The starting design was a 68-residue minibinder that laid two helices against its target, a GIY-YIG domain-containing protein from the PVC group. All structures and effects on binding described here came from a structure prediction model, and none was measured in a laboratory.

Target sequence: MAKQLRYRLCRKSGRYPAWLDQVRRKSGAYVIRDRATHATLYVGESHTGRLGKTITRHFQAWTGKTAGDTFRRGRVEVAVIPCPPASAVACQERLIRRLRPPGNQYGTGEEAPF

Starting design: SLADLYEEIVFAYLELLMYLLKKNKDNPERRAILSKEMEDLFDIWMEFWNRVIDALDEEEEEEEEESQ

Backbone model:
Amino acid sequence: MAKQLRYRLCRKSGRYPAWLDQVRRKSGAYVIRDRATHATLYVGESHTGRLGKTITRHFQAWTGKTAGDTFRRGRVEVAVIPCPPASAVACQERLIRRLRPPGNQYGTGEEAPF
Amino acid sequence: SLADLYEEIVFAYLELLMYLLKKNKDNPERRAILSKEMEDLFDIWMEFWNRVIDALDEEEEEEEEESQ
């Protein structure tokens, strides 16, 4: 299948895994998928060196009104790809084009920046 | 580390390809070549990064088992 990404749980023991700390201050793109179905749920980016914080905001307390932005840690898996700040949006757009996630409203099939 | 050096090299090449795409906005033939090169580099980088994350995950699992 997609051998290009490795997805991991962010275990719910209160502490985030070490790989998340490794990318904490990096820029890049990330993908969130359903743990059970492997369906891609969301593709995001950080071009400001805030990958860790940007990812963990998706696991904040459930608000009930913003379902697309919030996921339960035990129900999803995350893959992360560091890239230069200037390329983070382009990396995100490439992933959206390849994975076509329903949670991203602009999966354009048109010309990407690269 | 070698991983850090490889990251620096890959990122420098990604940035160069982005710059060249900008400079050749009116040359579709060159843009197609540059775009393919960029897609190839992105795939290589993703495979490498997947292995880095796998190693970190394995290290953490070993530490937790030994601490229990």

On the binder's first helix, Phe11 and Glu15 rested on the target's Pro82 to Pro84 stretch, and Glu7 formed a salt bridge with target Lys26. The second helix supplied most of the interface. Its Phe42, Trp45, Met46 and Trp49 gathered around the target strand running from Val80 to Pro82. Acidic residues flanked that hydrophobic center, with binder Asp43 paired to target Arg94 and Arg98 on one side, and binder Asp54 and Asp57 facing the target's Arg6 and Arg8 loop on the other.

The first mutant, Glu15 to Arg, ranked about level with the starting design. Either side chain leaned on target Pro84 from the first helix. Since reversing the charge made so little difference, that contact probably relied on the carbon portion of the side chain. The starting design remained the running best.

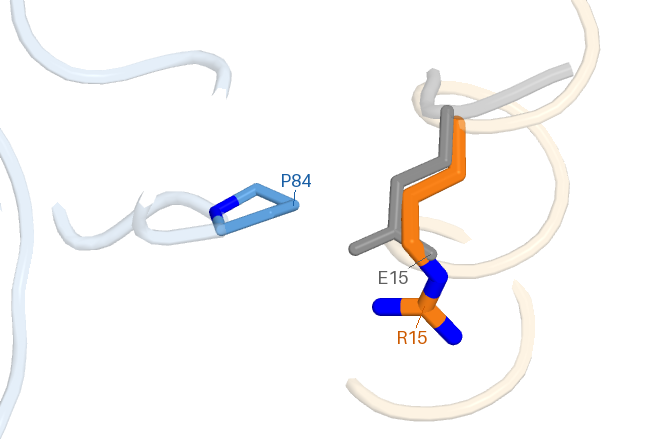
Binder Glu15 to Arg beside target Pro84, with the old side chain in gray, the new one in orange and the target in blue. Dashes in these pictures mark polar contacts in a single prediction; the text goes by what most predictions agree on, which may be fewer bonds.

Changing Phe11 to Asn, also on the first helix, made the design less likely to bind, by the model. The phenyl ring had covered target Pro82, Cys83 and Pro84, whereas asparagine reached only Pro84. Binder Trp49 also lost its hydrogen bond to the backbone of target Val80. A small polar amide was presumably a poor substitute for an aromatic face against proline rings, and Phe11 stayed.

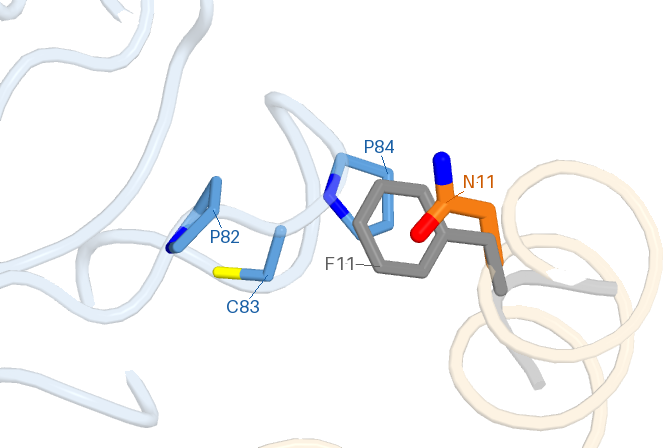
Binder Phe11 to Asn, shown with target Pro82, Cys83 and Pro84.

Asp57 to Glu, on the second helix, ranked higher. Glutamate preserved the packing and salt bridge with target Arg8 and additionally touched target Trp19. Its extra methylene appeared to provide reach without sacrificing charge. Farther along the interface, binder Phe42 picked up target Arg98, while binder Asp43 lost its salt bridge to target Arg94. This mutant became the running best.

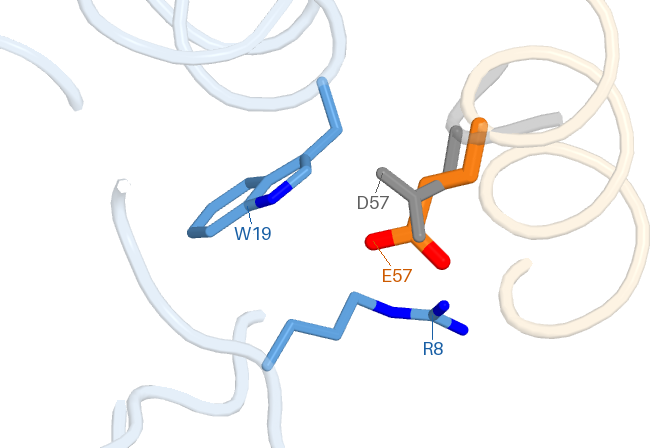
Binder Asp57 to Glu, shown with target Arg8 and Trp19.

The next mutant combined Asp54 to Ser with Leu56 to Glu and was disfavored by the calculation. Asp54 had formed salt bridges with target Arg6 and Arg8, but serine offered only a hydrogen bond and packing with Arg6. Leu56 had lain against target Trp19 and Gln22, and glutamate exchanged that for a hydrogen bond to Gln22. Lost charge pairing or lost nonpolar contact could each have been responsible, and neither replacement was kept.

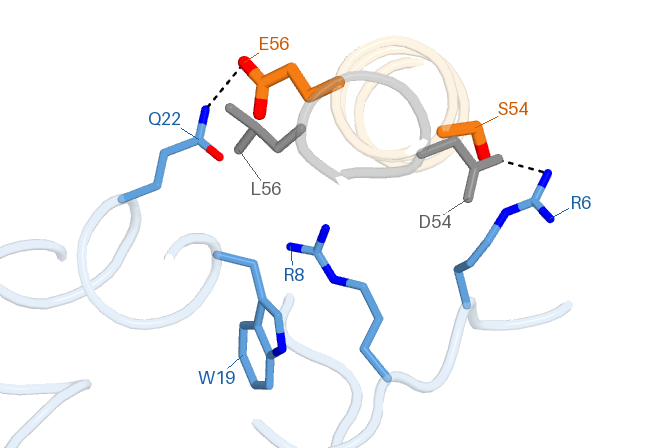
Binder Asp54 to Ser and Leu56 to Glu among target Arg6, Arg8, Trp19 and Gln22.

Met18 to Val together with Trp49 to Met was predicted to be severely damaging. In the running best, Met18 touched target Ala90, while Trp49 sat among target Gln22, Val23, Lys26 and Pro82 and hydrogen-bonded to the Val80 backbone. The mutant could not be placed reliably on the target, so there were no new contacts to interpret. Methionine lacks both the broad ring and the NH donor of tryptophan, which made position 49 the likelier cause, although it was never changed alone. The pair was dropped.

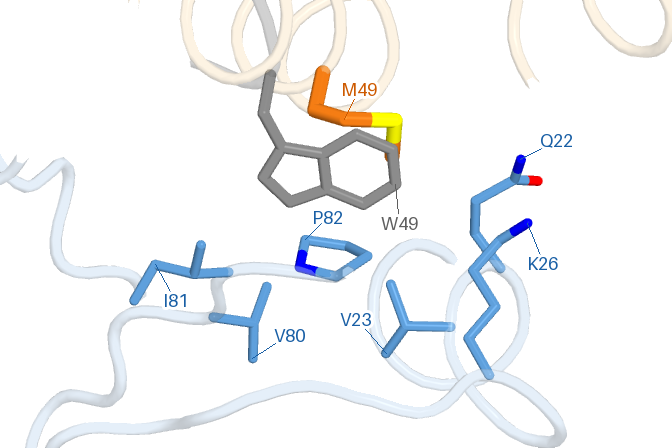
Binder Trp49 to Met, with target Gln22, Val23, Lys26 and Val80 through Pro82.

With Leu14 to Phe and Phe42 to Met, one on each helix, the design became more likely to bind, by the model. Leu14 had reached only target Pro84, and the larger ring spread across Cys83, Pro84, Ser87 and Cys91. Met42 retained the old contacts with target Ile81, Cys91 and Leu95 and touched Arg94 instead of Arg98. Because both new residues met target Cys91, a flexible methionine may have accommodated the incoming ring, but their contributions could not be separated. Both entered the running best.

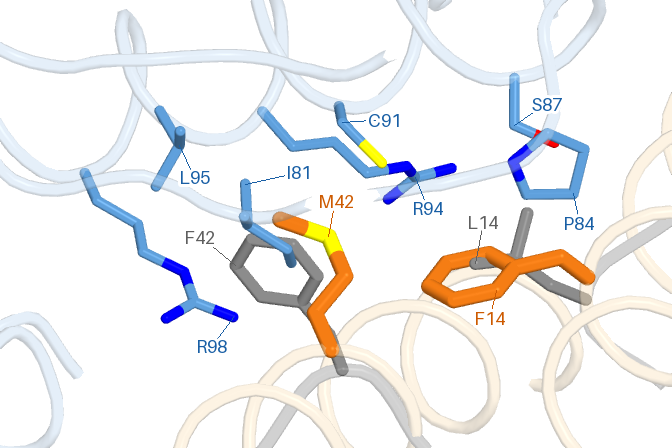
Binder Leu14 to Phe and Phe42 to Met, with target Ile81, Pro84, Ser87, Cys91, Arg94, Leu95 and Arg98.

Leu21 to Asp plus Asp54 to Tyr ranked lower. Leu21, on the first helix, had only grazed target Arg94, and aspartate there contacted target Phe114 instead. Tyr54 lay against target Arg6 but could not reproduce the salt bridges to Arg6 and Arg8. Removing the acid at 54 had again accompanied a setback, suggesting that its charge mattered, though each time another replacement was present. The running best was unchanged.

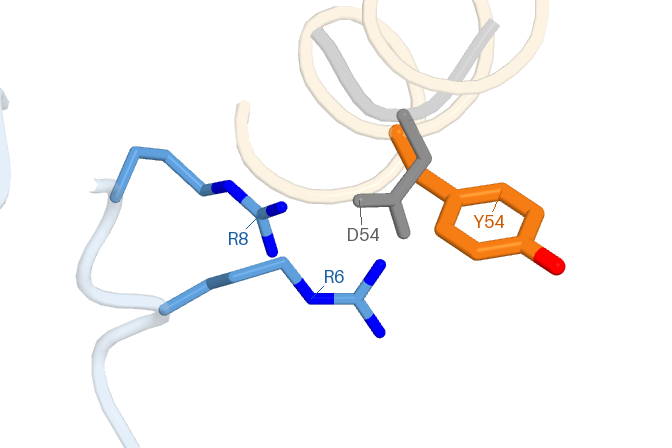
Binder Asp54 to Tyr beside target Arg6 and Arg8.

Glu39 to Asp, on the second helix, was predicted to be tolerated, with no real gain. The shorter acid still formed salt bridges with target Arg94 and Arg98, although it no longer packed against Arg94. Preserving the charge pairing may have made this an even exchange. Glu39 was retained.

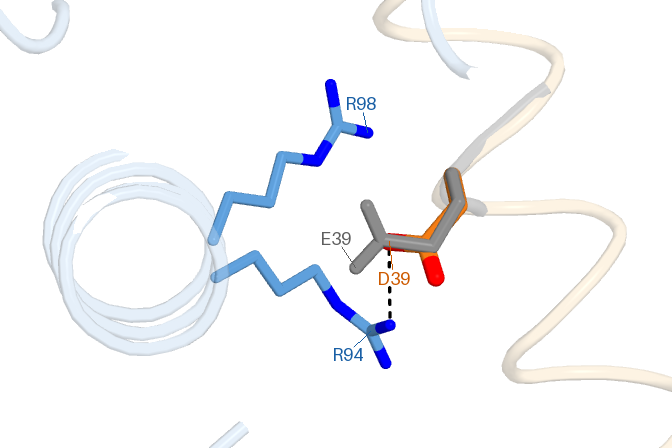
Binder Glu39 to Asp beside target Arg94 and Arg98.

Pairing Glu39 to Ile with Ile53 to Val also left the ranking about where it was. Isoleucine stayed against target Arg94 without any salt bridges, and Val53 touched target Arg8 and Trp19 as Ile53 had. The charge at 39 therefore seemed dispensable, unless new contacts elsewhere, including those of binder Met42 and Asp43 with target Met1, compensated. Neither replacement was carried forward.

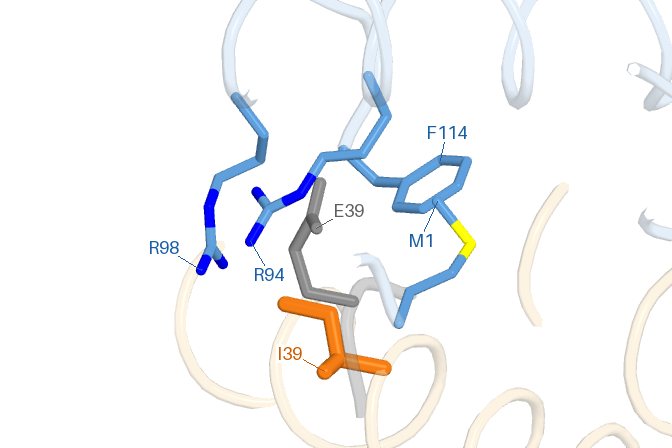
Binder Glu39 to Ile, with target Met1, Arg94, Arg98 and Phe114.

The calculation was indifferent to Met38 to Phe. Methionine had touched target Arg94 from the second helix, and the ring extended that contact to Ala90 and Cys91. Meanwhile, binder Phe14 lost its hold on target Cys91, so one ring may simply have taken surface from the other. Met38 stayed.

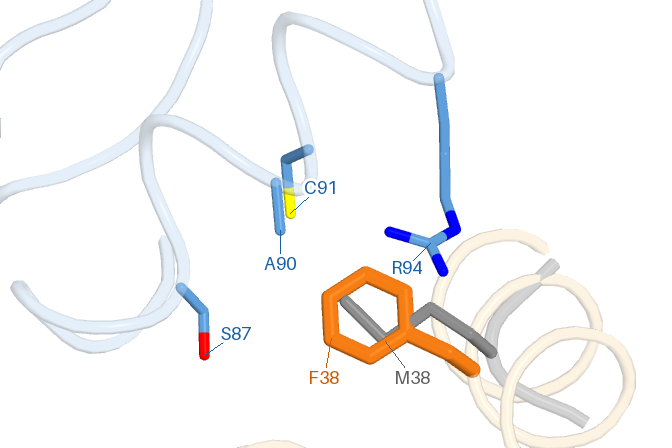
Binder Met38 to Phe, with target Ser87, Ala90, Cys91 and Arg94.

Asp43 to Glu with Ile53 to Met, both on the second helix, was predicted to be advantageous. Met53 kept the contacts with target Arg8 and Trp19 and added Gln22, plausibly because its unbranched chain reached farther. Position 43 gave up its salt bridge to target Arg98 and settled against target Gln4, as did binder Glu47. Binder Ser35 and Glu39 gained polar contacts with target Arg97, while Glu39 lost its salt bridge to target Arg94. The benefit could not be assigned to either replacement alone, and the double mutant became the running best.

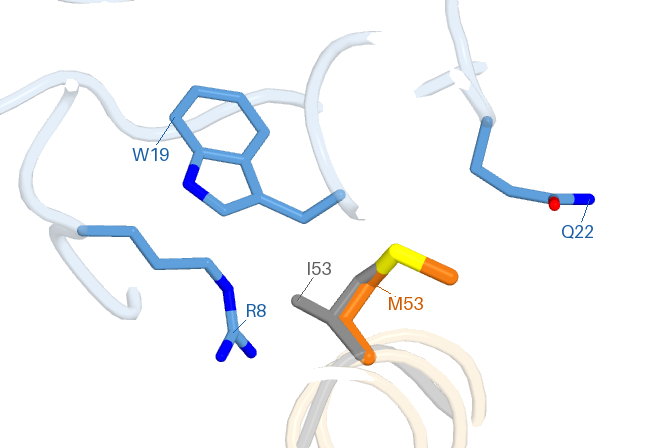
Binder Ile53 to Met, with target Arg8, Trp19 and Gln22.

Glu15 to Asp ranked neither clearly higher nor lower and was not adopted. Aspartate rested on target Pro84, just as glutamate and arginine had. Among these residues, neither length nor charge appeared to matter much.

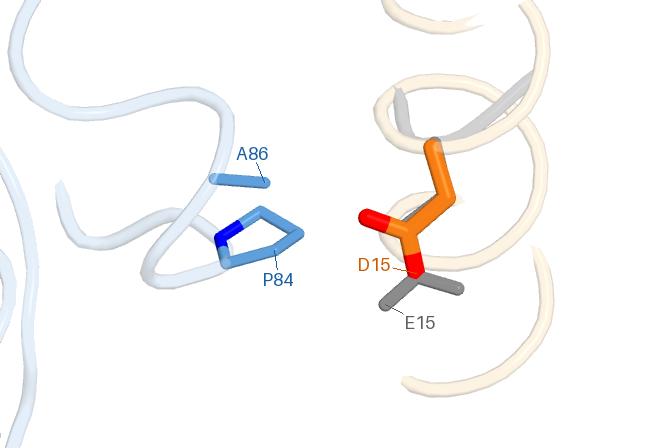
Binder Glu15 to Asp near target Pro84 and Ala86.

A mutant carrying Glu7 to Trp and Arg31 to Val was far less likely to bind, by the model. Trp7 lay against target Lys26 and Pro82 but forfeited the salt bridge to Lys26. On the second helix, Arg31 had touched target Phe114, whereas valine found no lasting partner. Binder Phe14 also came away from target Cys83, Ser87 and Cys91, which suggested that the first helix had been unsettled. Either replacement could have contributed, and both were discarded.

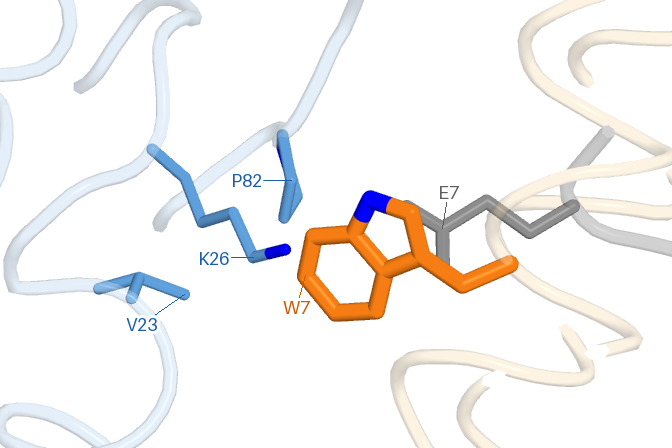
Binder Glu7 to Trp, with target Val23, Lys26 and Pro82.

The calculation strongly disfavored Phe11 to Arg combined with Leu56 to Gly. The new arginine made no consistent contact where the ring had covered target Pro82 through Pro84, and neighboring binder Phe14 and Glu15 lost contacts too. Glycine only brushed target Ala18 and Gln22, against which leucine had packed, and it also tends to destabilize helices. The result agreed with the earlier asparagine mutant in suggesting that the ring at 11 mattered, though glycine may have added to the damage. Neither was kept.

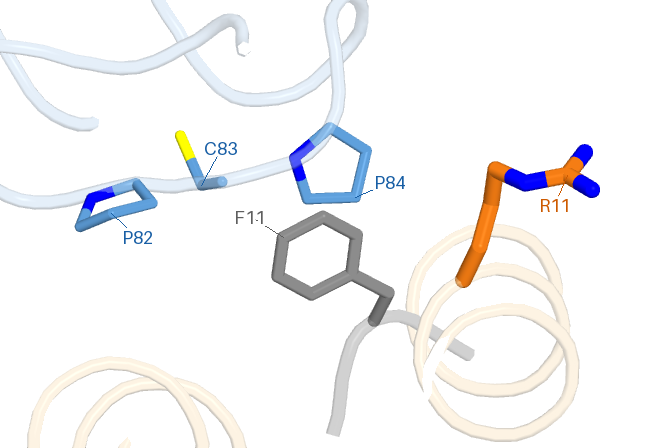
Binder Phe11 to Arg, with target Pro82, Cys83 and Pro84.

Met46 to Lys alongside Glu60 to Leu ranked far lower. Met46 had nestled against target Gln4, Leu5 and Ile81. Glu60 had formed a salt bridge with target Arg11, touched Pro17 and Ala18, and hydrogen-bonded to the Ala18 backbone. The mutant sat on the target in a different way, with Lys46 scarcely reaching target Pro84 and Ser87, and Leu60 against target Arg98 and Leu99. A charge in the hydrophobic center, the loss of a polar anchor, or both may have undermined the original placement. The running best stood.

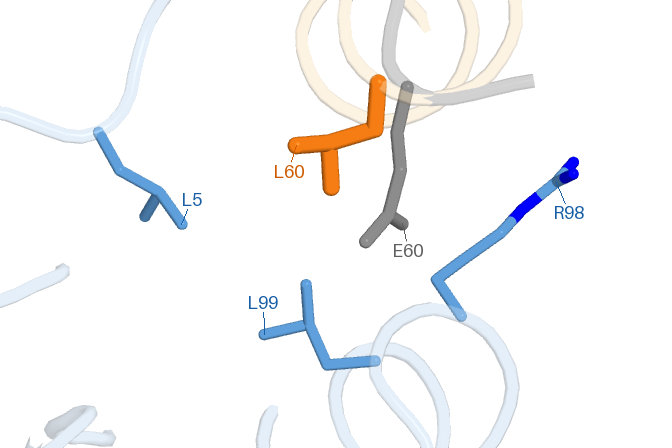
Binder Glu60 to Leu, with the old binder laid onto the new pose and target Leu5, Arg98 and Leu99 drawn.

Glu60 to Pro was predicted to be damaging and was also set aside. Proline maintained none of the glutamate's contacts with target Arg11, Pro17 and Ala18, and binder Glu64 lost its own salt bridge to target Arg11. Besides removing the acid, proline probably distorted this end of the helix, since it has no backbone NH to donate.

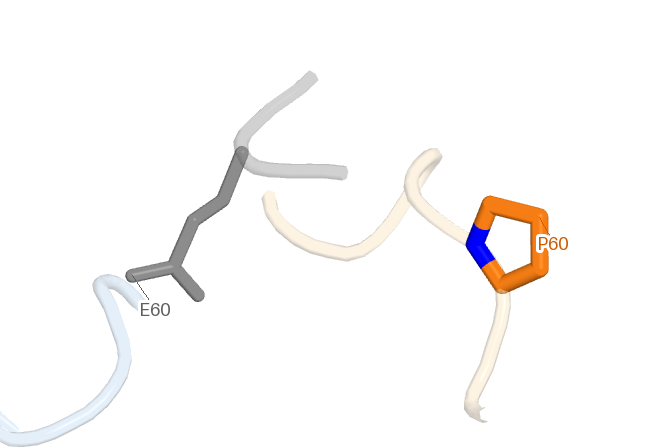
Binder Glu60 to Pro, with the old binder laid onto the new pose and no target residue near enough to be drawn.

The best design overall carried Leu14 to Phe, Phe42 to Met, Asp43 to Glu, Ile53 to Met and Asp57 to Glu. It ranked far higher than the starting design, and its interface was predicted with confidence.

Final design: SLADLYEEIVFAYFELLMYLLKKNKDNPERRAILSKEMEDLMEIWMEFWNRVMDALEEEEEEEEEESQ

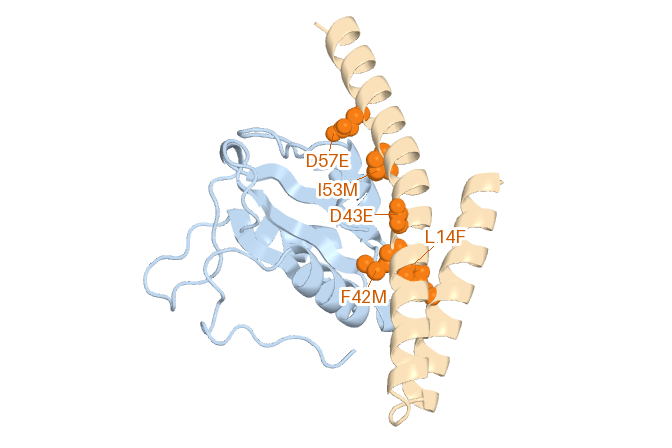
The whole final complex, with the target in pale blue, the binder in pale orange and side chains that differ from the start as orange spheres.

For this target, the predictions favored a hydrophobic center over its Val80 to Pro84 stretch and the neighboring helices. On the binder, that meant aromatic rings at 11, 14 and 49, methionines at 42 and 46, and Trp45, which was never varied. Near target Arg8, Trp19 and Gln22, the favored design had long side chains, Met53 and Glu57, supported by the nonpolar Leu56. Around the rim it kept acids at binder positions 7, 54 and 60, facing target Lys26, the Arg6 and Arg8 pair, and Arg11, respectively. The preferences for binder Phe11, Glu57 and Glu60 rested on single replacements, while the others were inferred from paired changes and contacts.

Binder positions 15, 38 and 39 accepted the alternatives tried without benefit. The predictions argued against polar residues at 11 and proline at 60 and, less certainly, against shrinking Trp49, placing a charge at 46, stripping the nonpolar side chain from 56, or trading away the acids at 7 and 54.